# A nanobody against a Bifidobacterium DUF2442 protein, swap by swap

Our target was the DUF2442 domain-containing protein from Bifidobacterium.

Target sequence: MWVTDAVALDGSHVALRFSDGHCGVLDMSPYMDDGVFKRLRDPNVFKTARAGVSTVEWDNGTIDVAPETAYAQAVPFGA

Starting nanobody, numbered sequentially along the chain: QVQLQESGGGLVQAGGSLRLSCAASGSISDFYPKGWYRQAPGKEREFVATIFDDGSTFYADSVKGRFTISRDNAKNTVYLQMNSLKPEDTAVYYCAVIRMSSRDIDDEKYYWGQGTQVTVSS

A model of the two together, with the target as the first chain:
């Protein structure tokens, strides 16, 4: 499973489409205290969200999330 | 060229309800998520709700349980049912189409409507 499309909704949420056609929203705020993800607190960095090769990435690929993590954490699988 | 037109805004007392509509003109893919944002005076535009092509929905915490997004693909129209309205819901409400399938980083990711005013009096 991989991310085919991504777009920032606001400063902490990104809408994702996956290779199975499913869409969801990933809340990045729980991760923003950790390492490289601290840079996502800057709205100018967060808005650069896009689909990379297999997952969502920011800042031209210097920040990304494992695709299995994005798939597992994206809402609305639980409606 | 895509154009979005919101309607259904107005003045309502706290606790009341309104239903917003967003009609799209031009070529819009049913594939794209549709959503609602709002902007209060002096504040940045904030996310309200989105509906995806598979029918799944996502809401901002501030509106969960009170607002319901829905769509009618045959009419190319998106709706926002707003119940239990509060004065803090006062804002201009914007319809949005989210172009998730664009691969060009310079492409516009959003089509925006012109907005409809919602005013909730205490």

Every structure and outcome here came from a structural model, so take them as plausible predictions that no experiment has checked.

## Round 1

We began with Phe31Trp/Phe52Tyr/Asp53Glu/Lys109Tyr, which was predicted to bind worse than the starting design, our incumbent. Originally, Phe31 in the binder's CDR1 loop lay against target Arg17, while Phe52 in CDR2 covered target Ala15, Cys23 and Val25. A hydroxyl may have suited that nonpolar patch poorly, but the variant could not be placed reliably.

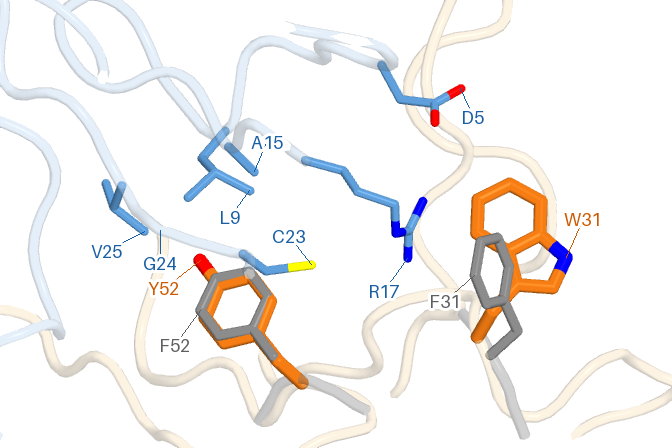
Phe52Tyr and Phe31Trp are overlaid on the earlier pose, with old side chains gray, new ones orange, and target residues including Ala15, Arg17 and Val25 blue. Here and below, any dashes link polar atoms that lie close in one sampled model; a bond that most other predictions lack is treated as absent in the text.

## Round 2

With Asp53Ser/Asp54Thr/Ser56Trp/Met100Trp, the modelled interface deteriorated. Met100, in CDR3, had rested on the target's strands at Asp5, Val7, Ala15 and Leu16, whereas the swapped CDR2 residues had only grazed the surface. No dependable pose emerged, so we could not assign the loss to any one swap.

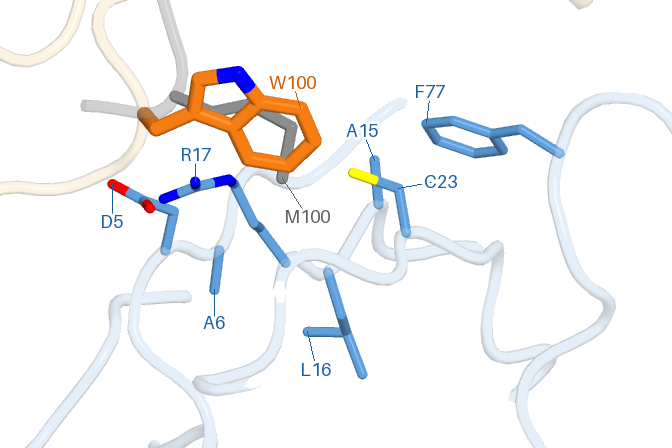
Met100Trp is shown with target Asp5, Ala15, Leu16 and Arg17.

## Round 3

Next came Phe52Lys/Asp54Glu/Ser56Val/Ser101Gly, predicted to destabilize the complex. Lysine brought a charge to the position facing target Ala15 and Val25, where burying it would probably be costly. Glycine may also have loosened CDR3, where Ser101 had made a backbone hydrogen bond to target Asp5. The new contacts remained uncertain.

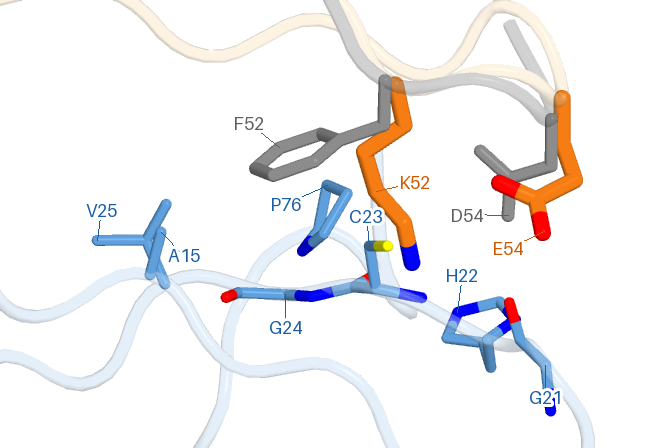
Phe52Lys and Asp54Glu are laid onto the earlier pose beside target His22, Cys23 and Val25.

## Round 4

Phe31Leu/Asp54Phe/Ile98Pro/Ile105Tyr was predicted to bind worse. In the incumbent, Ile98 leaned on target Val7, and Phe31 on target Arg17. Proline could have distorted the base of CDR3, and leucine offered no flat ring to lie against arginine, although we had no trustworthy pose to check either idea.

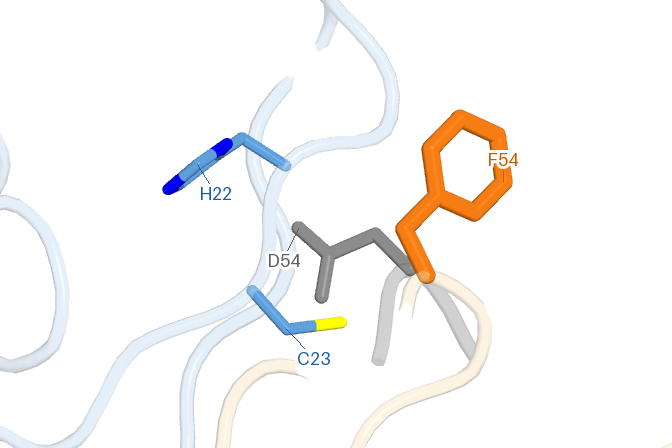
Asp54Phe is superimposed on the earlier pose near target His22 and Cys23.

## Round 5

Asp54Tyr/Ser56Val/Ser101Trp/Lys109Val followed, and the modelled interface deteriorated. Apart from Ser101, with its bond to target Asp5, these binder residues had made only glancing contact. The more hydrophobic set found no convincing placement, and the old contacts did little to explain why.

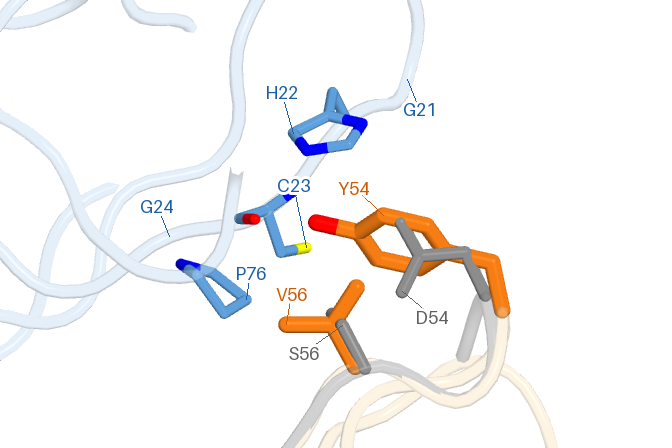
Asp54Tyr and Ser56Val appear on the earlier pose with target His22, Cys23 and Pro76.

## Round 6

What about Phe31Ser/Phe52Tyr/Phe58Tyr/Ser101Arg? It was predicted to destabilize the complex. Serine removed the ring beside target Arg17, while the tyrosines added hydroxyls to the CDR2 rings around target Val25. Lost packing or added polarity might have been responsible, but the binding geometry was unresolved.

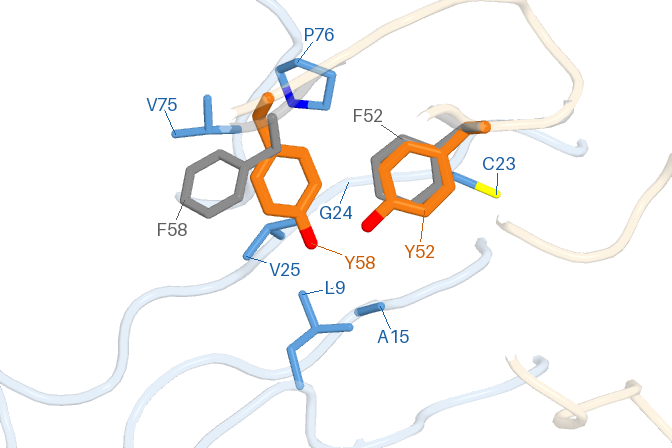
Phe52Tyr and Phe58Tyr are overlaid on the earlier pose around target Ala15, Val25 and Val75.

## Round 7

The pair Met100Phe/Ser101Ile was predicted to bind worse, leaving the starting design as incumbent. Flexible methionine had fitted against target Val7, Ala15 and Leu16. Perhaps a rigid phenyl ring fitted less well, or branched isoleucine constrained the loop; no reliable pose distinguished the two.

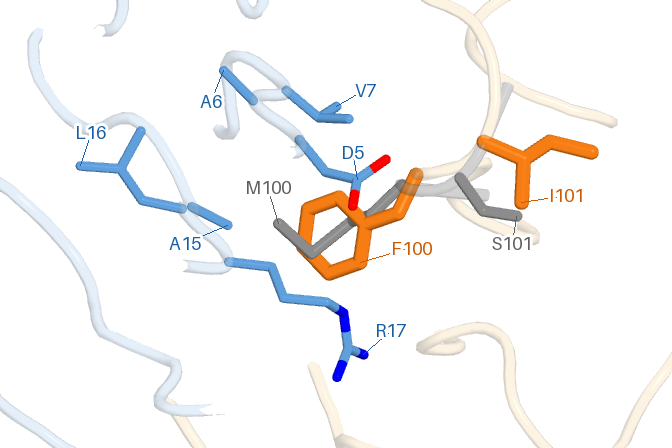
Met100Phe and Ser101Ile are drawn with target Asp5, Val7 and Ala15.

## Round 8

Ser56Gly/Met100Trp/Ser101Gln/Ser102Thr was predicted to bind far better, and all four swaps passed into the new incumbent.

Let's look closely. Trp100 kept methionine's partners and also reached target Ala6, Arg17 and Cys23, as a broad indole ring can across neighboring strands. Where Ser101 had bonded to target Asp5, Gln101 formed backbone-to-backbone hydrogen bonds with target Ala6 and Ala51 and lay against target Val7 and Arg50. Gly56 and Thr102, like the serines before them, only brushed the target.

Elsewhere, binder Asp54 gained a hydrogen bond to the backbone of target Cys23, and framework residues Tyr37 and Phe47 gained packing against target Leu9 and Asp10, respectively. Remember, though, that Met100Trp had also appeared in round 2, so any benefit apparently depended on the accompanying swaps.

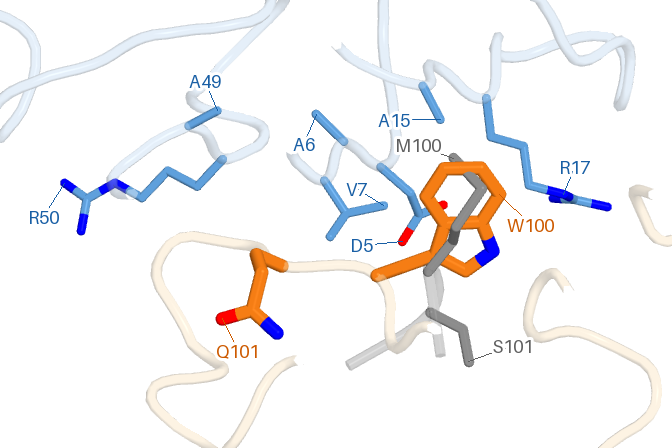
Met100Trp and Ser101Gln are shown among target Ala6, Val7, Arg17 and Arg50.

## Round 9

With Phe31Asn/Trp100Met/Gln101Pro/Lys109Pro, the modelled interface deteriorated sharply. The indole was gone, and proline, lacking an amide hydrogen, probably disrupted the backbone pairing at binder position 101. Also replaced was Lys109, which had touched target Val7 and bonded to the backbone of target Lys47. The variant had no credible pose.

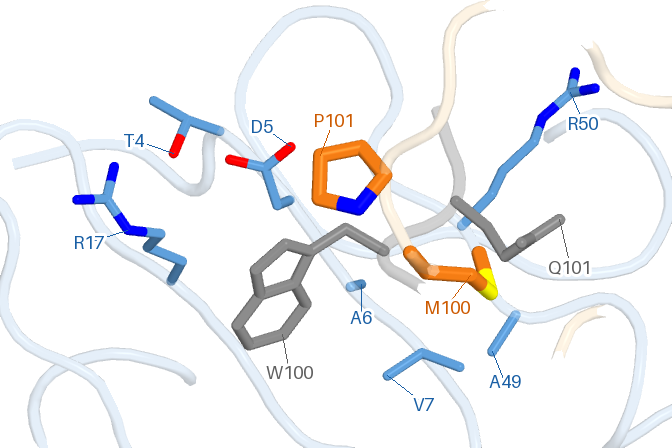
Trp100Met and Gln101Pro are laid onto the earlier pose near target Ala6, Val7 and Arg50.

## Round 10

Phe58Tyr/Tyr110Phe was predicted to stabilize the complex, and both swaps were carried forward. Tyr58 contacted target His13, Val25 and Val75, just as phenylalanine had. Phe110 gave up tyrosine's hydrogen bond to the backbone of target Ala8 and merely skimmed target Ala8 and Leu9. So the contacts did not explain the gain, and neither swap could claim it alone.

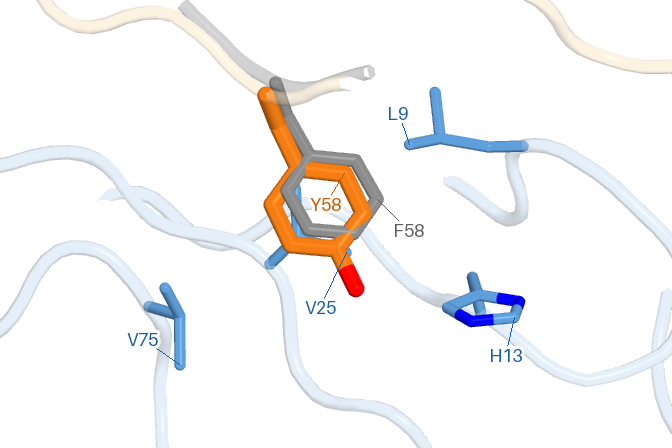
Phe58Tyr is drawn beside target Leu9, His13, Val25 and Val75.

## Round 11

Against this incumbent, Phe31Arg/Phe52Val/Asp54Arg/Lys109Tyr was predicted to bind far worse. Valine was probably too small to span Phe52's patch, and Arg31 risked repulsion from target Arg17. Binder Asp54, previously settled against target His22 and Cys23, became longer and oppositely charged. Without a firm pose, these remained suspects only.

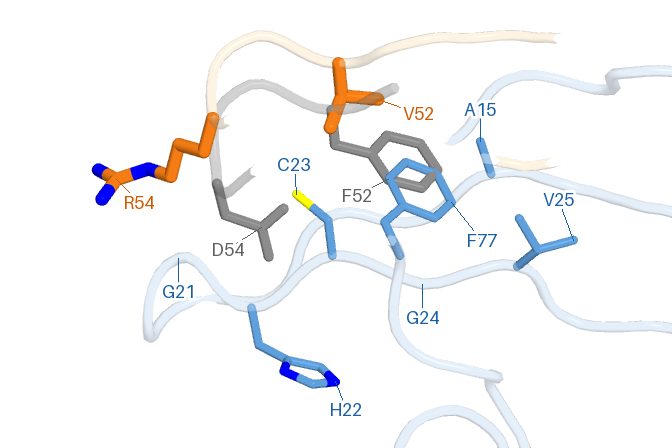
Phe52Val and Asp54Arg appear with target Ala15, His22, Cys23 and Val25.

## Round 12

Asp54Thr/Arg99Ser/Gln101Leu/Arg103Thr was predicted to destabilize the complex severely. Despite sitting near the like-charged target Arg50, binder Arg103 had formed a salt bridge with target Glu57 and paired its backbone with target Ala51. Neither Thr103 nor Leu101 held any lasting contact, and Thr54 lost the bond to target Cys23. Position 99 stayed marginal.

Even unchanged binder residues suffered: Trp100 let go of target Cys23, and Lys109 lost its bond to target Lys47. That suggested the CDR3 contacts supported one another.

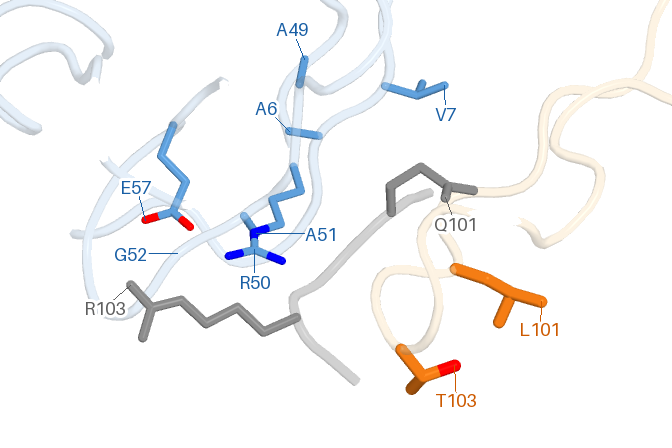
Gln101Leu and Arg103Thr are shown with target Ala6, Arg50, Ala51 and Glu57.

## Round 13

The modelled interface deteriorated with Pro33Leu/Phe52Leu. Leu52 retained target Cys23 and Gly24 but lost Ala15 and Val25, suggesting that hydrophobicity without the ring's reach was insufficient. Leu33 made only faint contact where proline had made no steady one. Meanwhile, binder Phe31, Ile98 and Trp100 lost packing against target Arg17, Leu9 and Cys23, respectively.

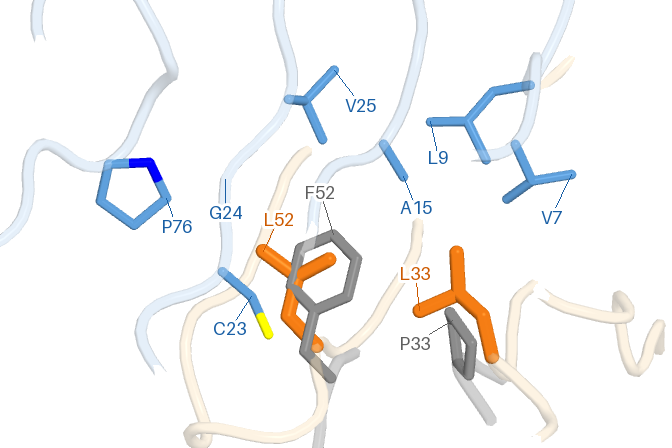
Phe52Leu and Pro33Leu are drawn near target Leu9, Ala15, Cys23 and Val25.

## Round 14

Then came Phe52Tyr/Thr102Ile, predicted to bind much worse. Thr102 had scarcely met the target, whereas Phe52 sat on a largely nonpolar patch. Every variant carrying Tyr52 had lost, which cast suspicion on the hydroxyl. Still, that swap was never isolated, and this variant's placement was uncertain.

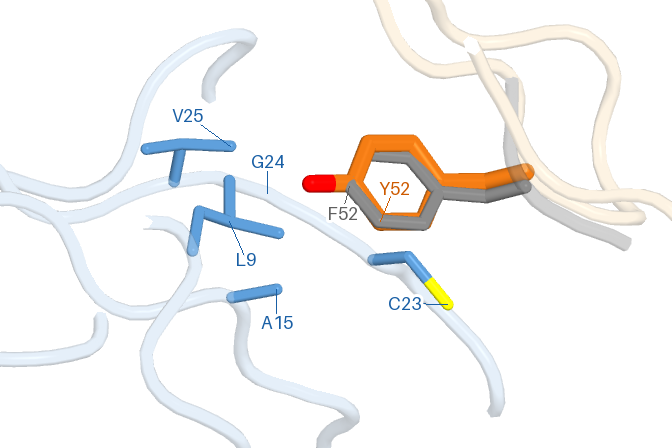
Phe52Tyr is superimposed on the earlier pose with target Ala15, Cys23, Gly24 and Val25.

## Round 15

For Thr50Glu/Asp53Ser/Tyr58Leu/Trp100Leu, the modelled interface deteriorated greatly. Serine could not reproduce Asp53's salt bridge with target Arg17, the leucines offered less surface than the rings they replaced, and Glu50 put a charge at a position near target Leu9. Any of these could have contributed, but no clear pose emerged.

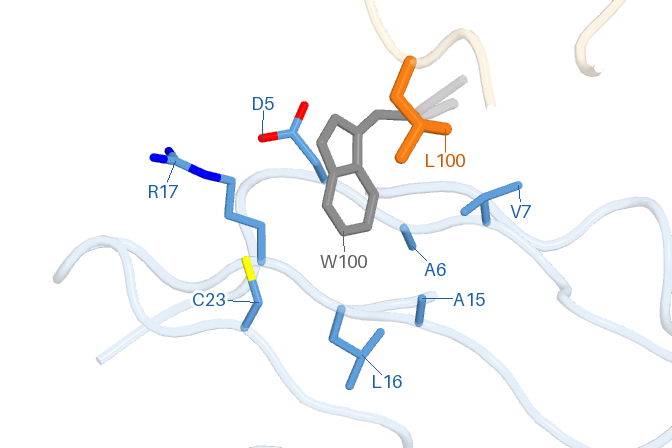
Trp100Leu is overlaid on the earlier pose among target Val7, Ala15, Arg17 and Cys23.

## Round 16

Phe52Arg/Asp53Gly was predicted to destabilize the complex substantially. Gly53 lost the salt bridge to target Arg17, and Arg52 kept only target Cys23 from the old patch while reaching target Phe77. The nanobody shifted, picking up contacts that included a backbone bond from its Thr57 to target Gly78. These apparently could not compensate, especially as binder Asp54 lost its hold on target His22 and Cys23.

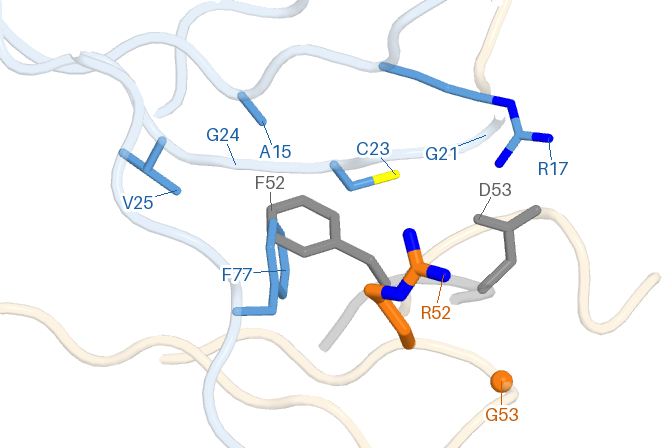
Phe52Arg and Asp53Gly are shown with target Arg17, Cys23, Val25 and Phe77.

## What this target wants

The best design came from round 10. It carried Ser56Gly/Phe58Tyr/Met100Trp/Ser101Gln/Ser102Thr/Tyr110Phe and was predicted, with a confidently modelled interface, to bind far better than the start.

Final sequence: QVQLQESGGGLVQAGGSLRLSCAASGSISDFYPKGWYRQAPGKEREFVATIFDDGGTYYADSVKGRFTISRDNAKNTVYLQMNSLKPEDTAVYYCAVIRWQTRDIDDEKFYWGQGTQVTVSS

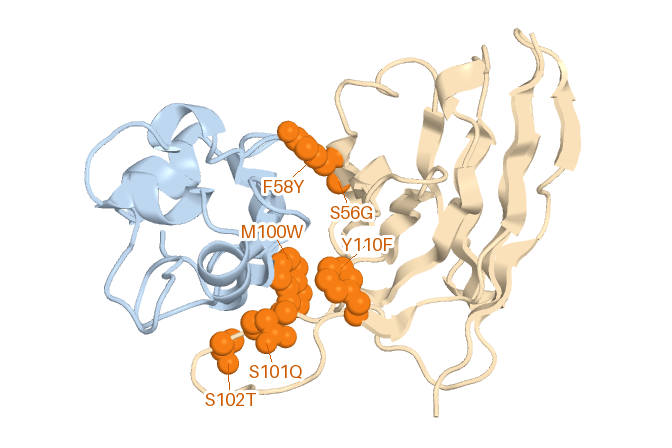
The whole final complex shows the target in pale blue and the binder in pale orange, with side chains changed from the start as orange spheres.

So what should you take away? The predictions favored aromatic side chains across the target's strands: binder Trp100 over Val7, Ala15 and Arg17, binder Phe52 over Ala15, Cys23 and Val25, and binder Tyr58 beside His13 and Val75. Binder Tyr37, Phe47 and Ile98 supplied nonpolar packing around target Leu9.

Around that core, they favored matched polar contacts. Binder Asp53 paired with target Arg17, alongside the binder's Phe31 ring, and binder Arg103 paired with target Glu57. The binder's Asp54, Gln101, Arg103 and Lys109 all bonded to the target's backbone.

They disfavored variants that replaced Phe52, shrank Trp100, put proline into CDR3 or stripped away those polar partners. Because the swaps always came in groups, treat these as preferences for combinations, with each residue's share still an inference.